Designing a nanobody against a bacterial BrnT family toxin

The target, a BrnT family toxin: MIFEWDEEKNELNKSKHGISFEKATEVFDDPDRVEYFDELHSDEEDRWIVIGYAGDILFVVFTERESGNVTRLISARRATAYERREYYGNN

The starting nanobody, numbered sequentially along its chain: EVQLQASGGGLVQAGGSLRLSCAASGSIFNIYFMAWYRQSPGKERELVAKSASTYNKYADSVKGRFTISNDAAKNTVDLQMNSLKPEDTAVYYCNAQVRVRGPRWRLRDSVWGQGTQVTVSS

The two are predicted to dock like this:
């Protein structure tokens, strides 16, 4: 999996959330991650969300480029209590 | 697994119409959206139209001429192509973003159908 991002946005994300995009890529190695379509924020590009583990449960927004060969990170933050429940499931 | 079957292509005169259909079958947990792409010789595959639960999206080159519709009960997506032009000539591919039943059900998968040729003669 190839990752990319705007480095200026990565610096902003680190300042705002304390999470680097480099660290956030680790959620894609989590076999228990949950992926879903972010329909409300999809317009020019399809936006996806992943909730997964990278030291903590993170909420990561991404798009795909190059026909799905490249994953572009847009934002990353710690999951809320509700989002952590999505990760662990209801059952 | 999930399979997509596309149909409805063919040869048509400029100004004519065709309707493409794509059906998803197999171990489907859910479908996020279905879409039609096309590819002309020497060009990259491009989005033609996408149908999601709350909206449809079209390439600028087909707006007003093509209409996408879905039938969630049948897991199908259709593309009505009107006022066809020679530049619409391409192989058309359907795509679905799905969750497949099984131990990796939380992951989405991108599934492609085999292409169907659309040829528009001038």
């Amino acid at each position: 999996m190839i990752f990319e991002w705007d480095e200026e946005k990565n610096e902003l994300n680190k300042s705002k959330h304390g999470i680097s995009f480099e660290k956030a890529t680790e959620v894609f190695d989590d076999p228990d991650r949950v992926e879903y379509f972010d329909e409300l924020h999809s317009d020019e590009e399809d936006r996806w969300i992943v909730i997964g583990y990278a030291g903590d449960i993170l909420f990561v927004v991404f798009t795909e480029r190059e026909s799905g060969n490249v994953t572009r990170l847009i934002s990353a933050r710690r999951a809320t209590a509700y989002e952590r429940r999505e990760y662990y499931g209801n059952n | 697994e999930v399979q997509l079957q596309a149909s409805g292509g063919g040869l048509v005169q400029a100004g004519g119409s065709l309707r493409l259909s794509c059906a998803a079958s197999g171990s489907i947990f859910n479908i996020y959206f279905m879409a039609w792409y096309r590819q002309s010789p020497g060009k990259e595959r491009e989005l033609v139209a996408k149908s999601a639960s709350t909206y449809n999206k079209y390439a600028d080159s087909v707006k007003g001429r093509f209409t996408i519709s879905n039938d969630a009960a049948k897991n199908t997506v259709d593309l009505q192509m009107n006022s066809l032009k020679p530049e619409d000539t391409a192989v058309y591919y359907c795509n679905a973003q799905v969750r497949v039943r099984g131990p990796r059900w939380r992951l989405r998968d991108s599934v492609w159908g085999q292409g169907t040729q659309v040829t528009v003669s001038s």

Every structure and every change in binding described here is a computed prediction, not a measurement.

In the binder, Lys57 hydrogen-bonds to the backbone of target Asp43, while Arg108 rests against target Trp48 and forms a salt bridge with Glu64. Is the Lys57→Tyr + Arg108→Ile mutant predicted to out-bind the starting design?

Result: No, it falls short, and the model cannot place it reliably. Removing two positive charges that face an acidic surface is a likely cause. The starting design remains the parent, the best design so far, on which the next mutant is built.

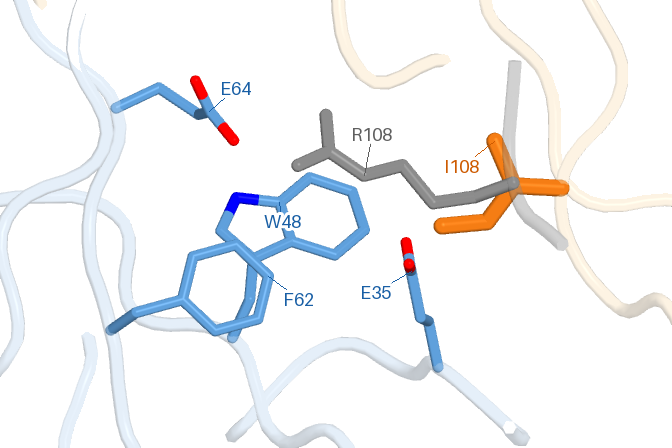
Arg108→Ile beside target Glu35, Trp48, Phe62 and Glu64, with the old side chain gray, the new one orange and target residues blue. Each close-up shows one of several predicted models, with close polar atoms joined by dashes; the text counts only contacts that most of the models share.

Binder Phe33 touches target Phe37, Asp46 and Trp48, and binder Tyr55 touches target Glu39. In the computational model, does Phe33→Ile + Tyr55→Phe tighten or loosen the complex?

Result: Neither; predicted binding is about the same, and the parent stays. Ile33 keeps target Phe37 and Trp48 but loses Asp46, while Phe55 reaches target Phe37 and Ser42 as well as Glu39. Binder Trp105 and Arg106 also gain contacts near the target's C-terminus. The gains and the loss may cancel.

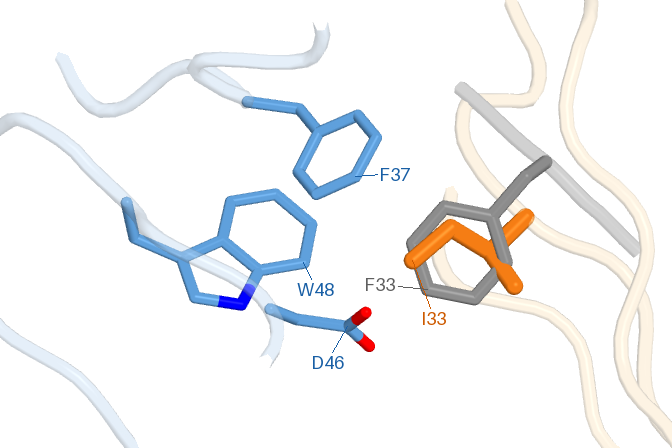
Phe33→Ile beside target Phe37, Asp46 and Trp48.

Binder Lys50 forms a salt bridge with target Asp46, and Tyr55 touches target Glu39. Binder Arg106 lies against target Val34 and hydrogen-bonds to the backbones of Asp32, Glu35 and Tyr87. What is the effect of Lys50→Leu + Tyr55→Leu + Arg106→Glu on how well the binder recognises the target?

Result: Predicted recognition suffers, and no dependable structure emerges. Leucine cannot make a salt bridge, and a glutamate side chain cannot donate hydrogen bonds as arginine does, so either loss could contribute.

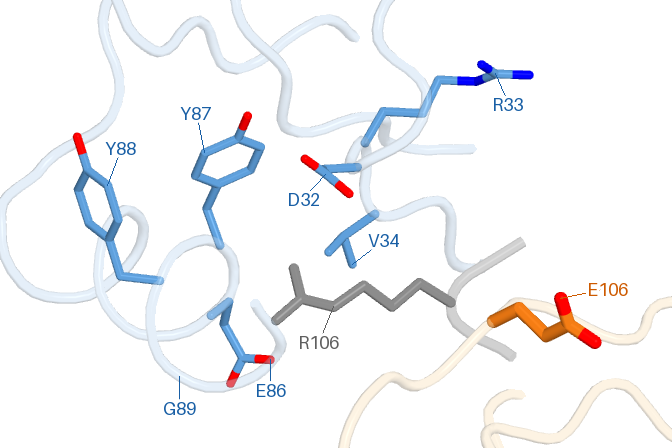
Arg106→Glu among target residues including Asp32, Val34, Glu86 and Tyr87.

Binder Leu107 sits against target Arg33 and Glu35, and its neighbour Arg108 engages target Trp48 and Glu64. Can the Leu107→Ile + Arg108→Gly mutant out-bind the parent in the model?

Result: No, it does worse, and its contacts are uncertain. Glycine removes both the charge and the packing surface of Arg108 and may loosen the CDR3 loop, though the differently branched residue at 107 could also matter.

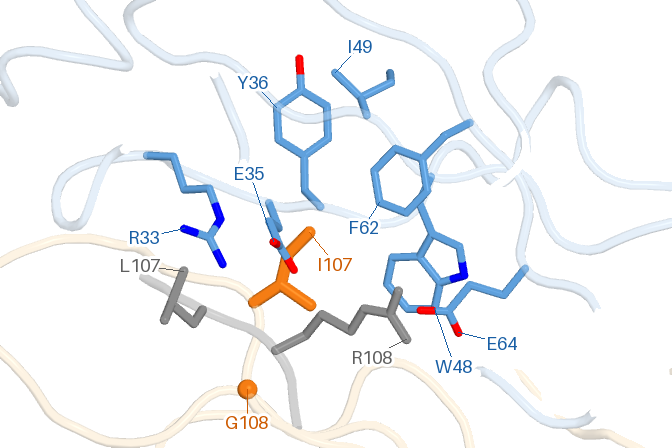
Leu107→Ile + Arg108→Gly laid onto the parent's pose, near target Arg33, Glu35, Trp48 and Glu64.

In the binder's CDR2, Lys50 pairs with target Asp46, Thr54 hydrogen-bonds to target Glu39 through both backbone and side chain, and Lys57 bonds to the backbone of target Asp43. Is Lys50→His + Thr54→His + Lys57→Asn computed to tighten or loosen the complex?

Result: It loosens the modelled complex, leaving no clear binding arrangement. Two long, charged side chains and a small hydroxyl group vanish together, probably leaving this acidic stretch of the target without suitable partners.

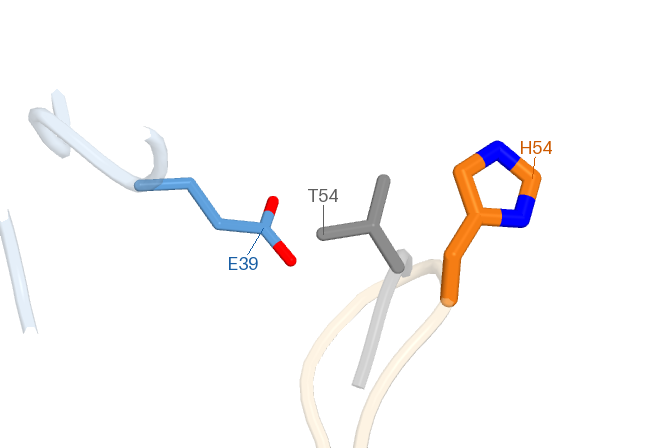
Thr54→His laid onto the parent's pose, beside target Glu39.

Binder Tyr32 nestles against target Tyr36, Phe37 and Trp48 and hydrogen-bonds to the backbone of Glu35. Binder Leu107 touches target Arg33 and Glu35. How does Tyr32→Ile + Leu107→Tyr affect recognition?

Result: Recognition is predicted to suffer, so the parent is kept. With no trustworthy structure, the reason is conjecture: isoleucine may fit the aromatic patch less well than a flat ring, and tyrosine may be too bulky at 107.

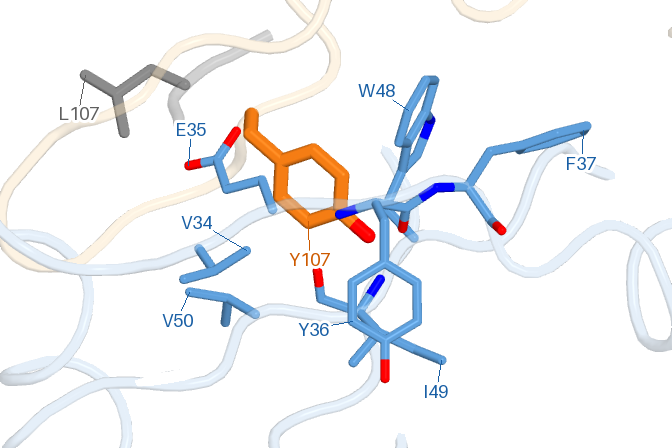
Leu107→Tyr laid onto the parent's pose, near target Val34, Glu35, Tyr36 and Trp48.

Binder Phe33 contacts target Phe37, Asp46 and Trp48 without a hydrogen bond, and Tyr55 leans on target Glu39. Is the Phe33→Tyr + Tyr55→Phe mutant expected to out-bind the parent?

Result: Yes, it is, and it becomes the parent. Tyr33 keeps the ring's contacts and adds a hydrogen bond to target Asp46. Phe55 touches target Phe37, Glu39 and Ser42, and binder Ala52 now meets Glu39. The earlier mutant pairing Phe55 with Ile33 only tied, so the difference between the two lies at 33, plausibly in a ring that carries a hydroxyl to the carboxylate.

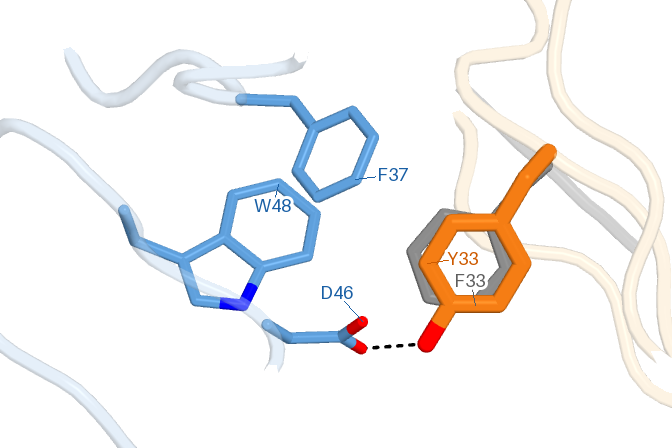
Phe33→Tyr beside target Phe37, Asp46 and Trp48.

Binder Tyr32 contacts the aromatic patch and the backbone of target Glu35, and Ser53 bonds to target Glu39 through backbone and side chain. Binder Arg104 has no lasting contact, though it lies near target Arg33 in the starting design. In the model, does Tyr32→Phe + Ser53→Lys + Arg104→Glu tighten or loosen the complex?

Result: It tightens the modelled complex, and all three replacements carry forward. The contacts do not explain why. Phe32 keeps the aromatic packing but loses its hydrogen bond, Lys53 keeps only the backbone bond, and Glu104 finds no stable partner. Relief of repulsion near target Arg33 is one possibility.

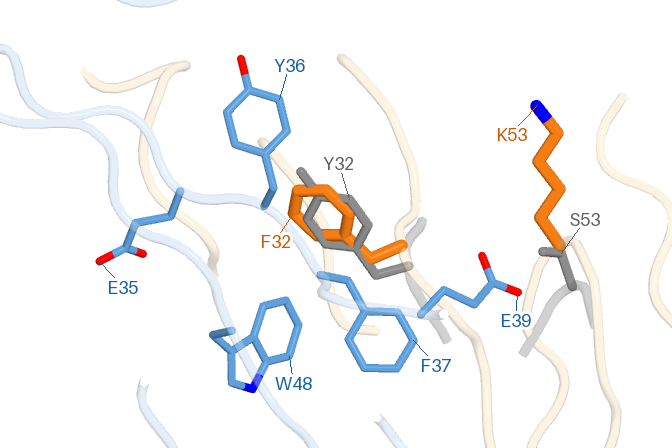
Tyr32→Phe + Ser53→Lys beside target Glu35, Tyr36, Phe37, Glu39 and Trp48.

Binder Phe32 and Tyr33 both touch target Phe37 and Trp48; the first also meets target Tyr36, and the second bonds to target Asp46. What does Phe32→Val + Tyr33→Phe do to recognition?

Result: Predicted recognition suffers greatly, and the mutant has no convincing position on the target. Valine probably covers too little of the aromatic patch, while phenylalanine lacks the hydroxyl that reaches Asp46.

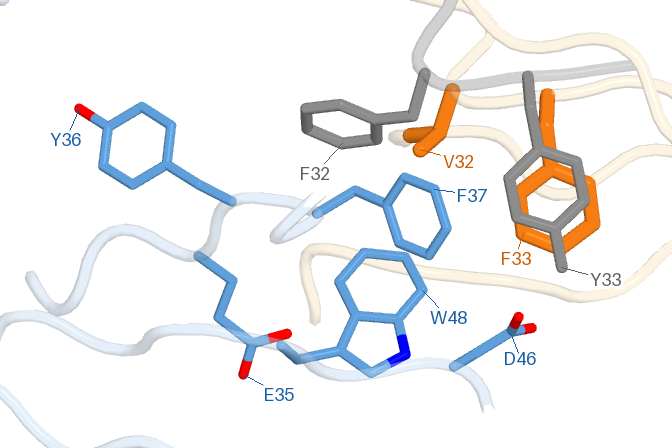
Phe32→Val + Tyr33→Phe near target Tyr36, Phe37, Asp46 and Trp48.

Binder Gln97 rests on target Trp48. Binder Arg106 lies along target Asp32, Arg33 and Val34 and bonds to the backbones of Asp32, Glu35, Tyr87 and Gly89. Can the Gln97→Gly + Arg106→Asn mutant out-bind the parent?

Result: No, it is predicted to fall far short, with its contacts unresolved. Glycine offers Trp48 no side chain, and asparagine is presumably too short to span the target segments that arginine links.

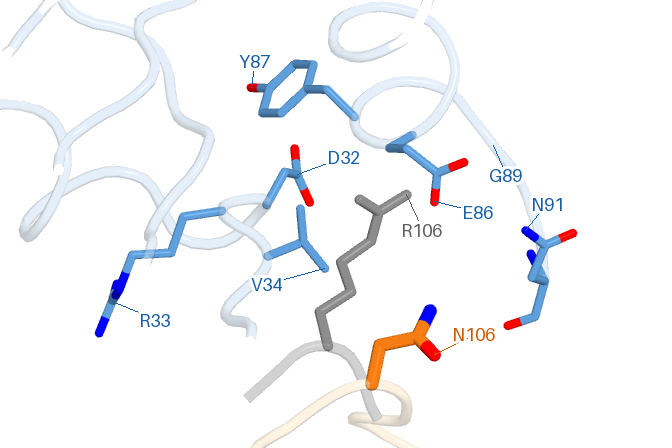
Arg106→Asn laid onto the parent's pose, near target Asp32, Val34, Tyr87 and Gly89.

Binder Phe32 sits on the aromatic patch, and the backbone of Lys53 bonds to target Glu39. Binder Trp105 touches target Asn91, and Leu107 touches target Arg33 and Glu35. Does Phe32→Tyr + Lys53→Ser + Trp105→Gly + Leu107→Val tighten or loosen the computed complex?

Result: It tightens the computed complex, making this the new parent. Tyr32 and Ser53 regain their side-chain bonds to target Glu35 and Glu39, and Val107 keeps leucine's partners. Gly105 only grazes target Asn91, which now bonds to binder Arg99, Val100 and Gly102, while some CDR3 contacts with target Arg33 and Glu35 disappear. Both the restored bonds and a rearranged loop may help, but no single replacement can be credited.

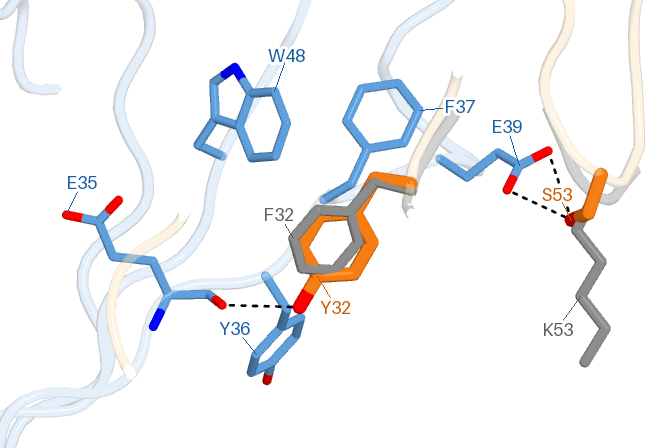
Phe32→Tyr + Lys53→Ser beside target Glu35, Tyr36, Phe37, Glu39 and Trp48.

Binder Phe29 touches target Asn91, Tyr32 engages the aromatic patch and target Glu35, and Phe55 meets target Phe37 and Glu39. Binder Arg108 lies on target Trp48 and forms salt bridges with Glu35 and Glu64. How does recognition respond to Phe29→Thr + Tyr32→Asn + Phe55→His + Arg108→Trp?

Result: It suffers badly in the prediction, which settles on no reliable complex. Losing the ring at 32 and the charge at 108 seems the likeliest cause, although the four replacements cannot be separated.

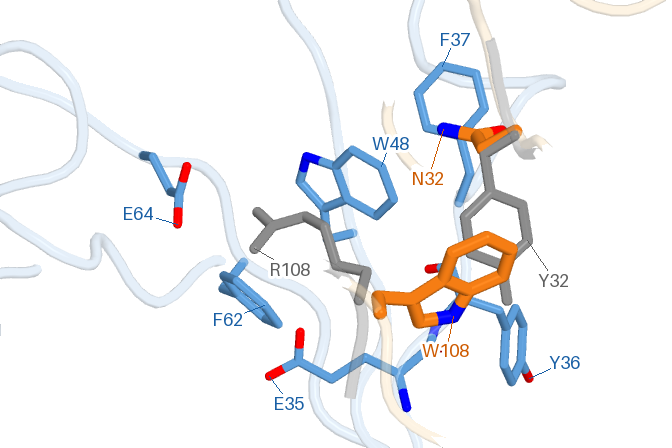
Tyr32→Asn + Arg108→Trp laid onto the parent's pose, near target Glu35, Phe37, Trp48 and Glu64.

Binder Lys57 hydrogen-bonds to the backbones of target Asp43 and Glu44, and Val107 touches target Arg33 and Glu35. Is the Lys57→Leu + Val107→Ile mutant predicted to out-bind the parent?

Result: No, it falls far short, and its placement is uncertain. Leucine lacks lysine's charged hydrogen-bond donor, which may explain the loss. Yet isoleucine at 107 appears in an earlier losing mutant too, so it cannot be assumed harmless.

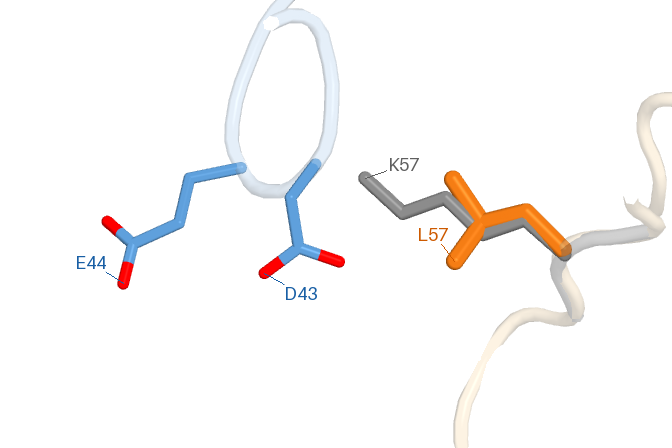
Lys57→Leu laid onto the parent's pose, beside target Asp43 and Glu44.

Binder Phe29 rests against target Asn91, while Tyr32 touches target Tyr36, Phe37 and Trp48 and bonds to the backbone of Glu35. In the model, does Phe29→Asp + Tyr32→Phe tighten or loosen the complex?

Result: It tightens the modelled complex, and both replacements are kept. Asp29 has no lasting contact, and Phe32 retains the aromatic packing. Binder Arg99, Val100 and Gly102 release target Asn91; Arg99 instead meets target Val34 and the Glu35 backbone, and the backbone of Glu104 bonds to target Arg33. This shift of CDR3 may be the benefit. Improved mutants have now exchanged tyrosine and phenylalanine at 32 in both directions, suggesting that the ring matters more than the hydroxyl.

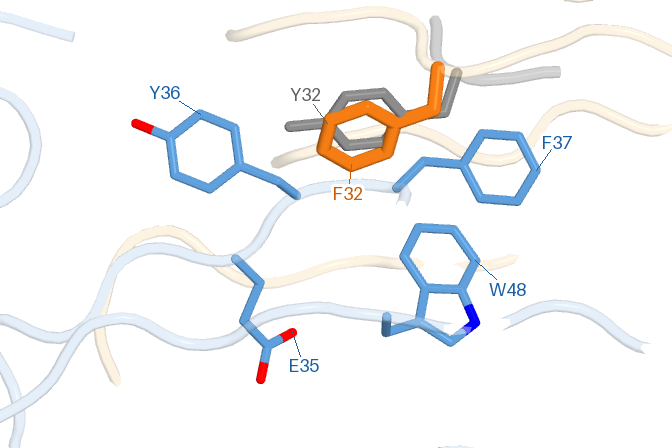
Tyr32→Phe beside target Glu35, Tyr36, Phe37 and Trp48.

Binder Arg106 pairs backbone to backbone with target Arg33 and Glu35 and touches Val34. Binder Arg108 forms salt bridges with target Glu35 and Glu64 and lies against Trp48 and Phe62. What is the effect of Arg106→Lys + Arg108→Trp on recognition?

Result: Predicted recognition drops sharply, with no credible structure to inspect. Tryptophan cannot pair with the glutamates as a cation does, a likely cost shared by every replacement tried at 108. Lysine keeps the charge at 106 but may be an imperfect stand-in for arginine.

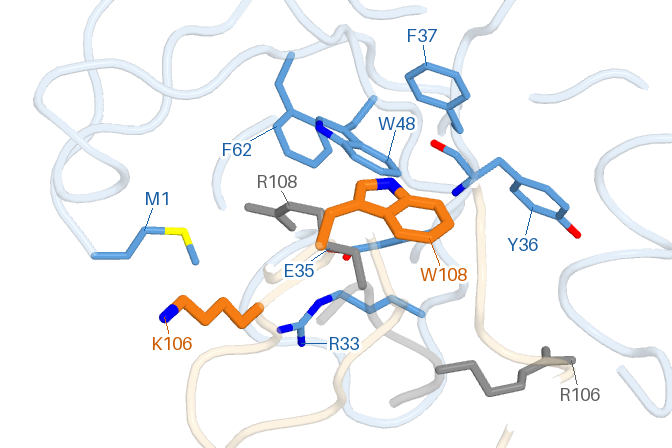
Arg106→Lys + Arg108→Trp laid onto the parent's pose, near target Arg33, Glu35, Trp48 and Phe62.

Binder Tyr33 touches target Phe37 and bonds to Asp46, and Val107 sits against target Arg33 and Glu35. Can the Tyr33→Met + Val107→Ala mutant out-bind the parent in the model?

Result: No, it does far worse, and its contacts cannot be assigned. Methionine has neither ring nor hydroxyl, and alanine offers less surface than valine, so the fit may deteriorate at both sites.

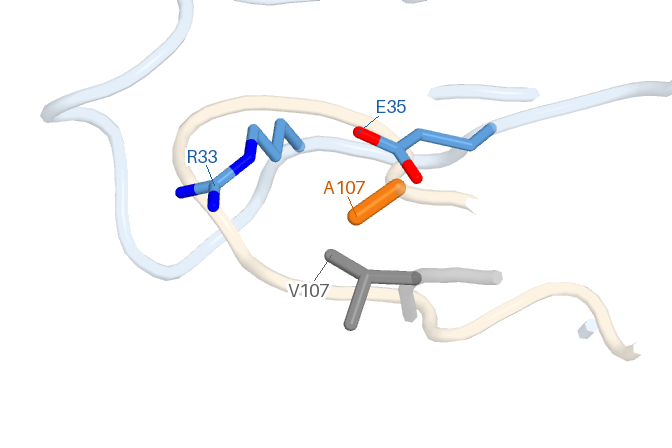
Val107→Ala laid onto the parent's pose, beside target Arg33 and Glu35.

Binder Gln97 contacts target Trp48, and Arg106 runs alongside target Arg33, Val34 and Glu35. Is Gln97→Tyr + Arg106→Asn expected to tighten or loosen the complex?

Result: It greatly loosens the modelled complex, whose geometry becomes uncertain. Tyrosine may crowd Trp48. Asparagine could in principle keep the backbone bonds at 106, so its presence in another large loss hints that the arginine side chain matters too.

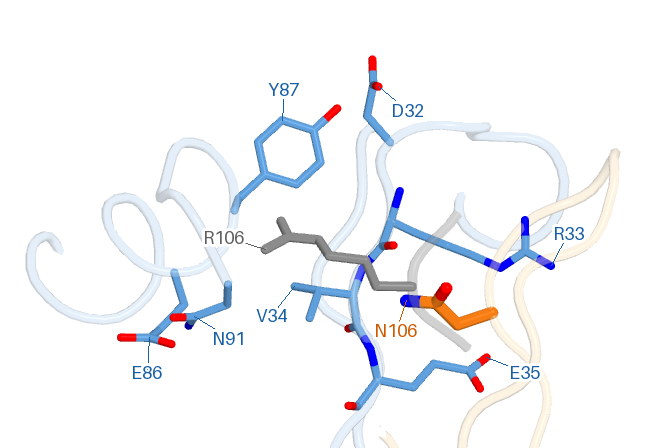
Arg106→Asn laid onto the parent's pose, near target Arg33, Val34, Glu35 and Tyr87.

Binder Phe32 lies against target Tyr36, Phe37 and Trp48, and Glu104 now holds target Arg33 through a salt bridge and a backbone hydrogen bond. How does Phe32→His + Glu104→Trp change recognition?

Result: Recognition is predicted to suffer severely, and the parent stays. No well-defined complex emerges, but histidine's smaller, more polar ring probably suits the aromatic patch less well, and tryptophan gives up the charge pairing with Arg33.

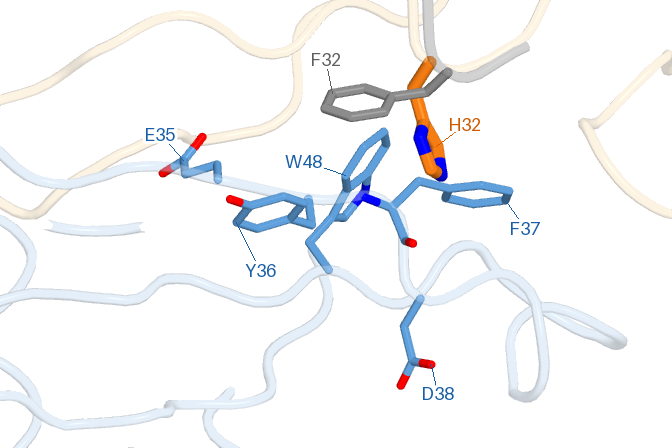
Phe32→His laid onto the parent's pose, near target Tyr36, Phe37 and Trp48.

The best design overall is the parent established by Phe29→Asp + Tyr32→Phe. Relative to the starting nanobody it carries Phe29→Asp + Tyr32→Phe + Phe33→Tyr + Tyr55→Phe + Arg104→Glu + Trp105→Gly + Leu107→Val. It is predicted to bind far better than the start, and its interface is modelled with confidence.

Its sequence: EVQLQASGGGLVQAGGSLRLSCAASGSIDNIFYMAWYRQSPGKERELVAKSASTFNKYADSVKGRFTISNDAAKNTVDLQMNSLKPEDTAVYYCNAQVRVRGPEGRVRDSVWGQGTQVTVSS

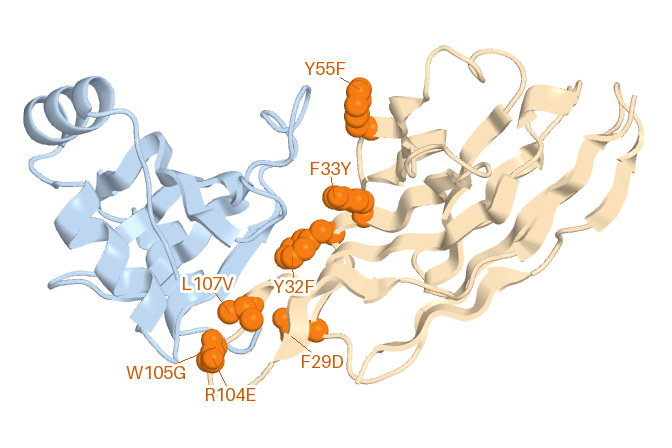
The whole final complex, with the target pale blue, the binder pale orange and the side chains that differ from the start as orange spheres.

The predictions favor a binder that covers the target's aromatic patch and supplies partners for the acidic residues around it. On the patch, that means phenylalanine or tyrosine at binder position 32, tyrosine at 33 to touch target Phe37 and bond to Asp46, and Gln97 against target Trp48. In CDR2, they favor lysines at 50 and 57 for target Asp46 and the Asp43 backbone, with the small hydroxyl residues Ser53 and Thr54 holding target Glu39, although one improved mutant tolerates lysine at 53.

In CDR3, they favor a loop that pairs with the target backbone from Pro31 to Glu35. Binder Arg99 and Arg106 lie against target Val34, Glu104 complements target Arg33, Gly105 bonds to target Pro31, and valine or leucine fits at 107. Binder Arg108 combines salt bridges to target Glu35 and Glu64 with packing against Trp48 and Phe62.

The predictions disfavor mutants that put aliphatic or smaller polar residues at 32, remove the lysines at 50 and 57, or replace the arginines at 106 and 108. Because every mutant combines replacements, these preferences are inferred from recurring patterns and modelled contacts, and the contribution of any one side chain remains uncertain.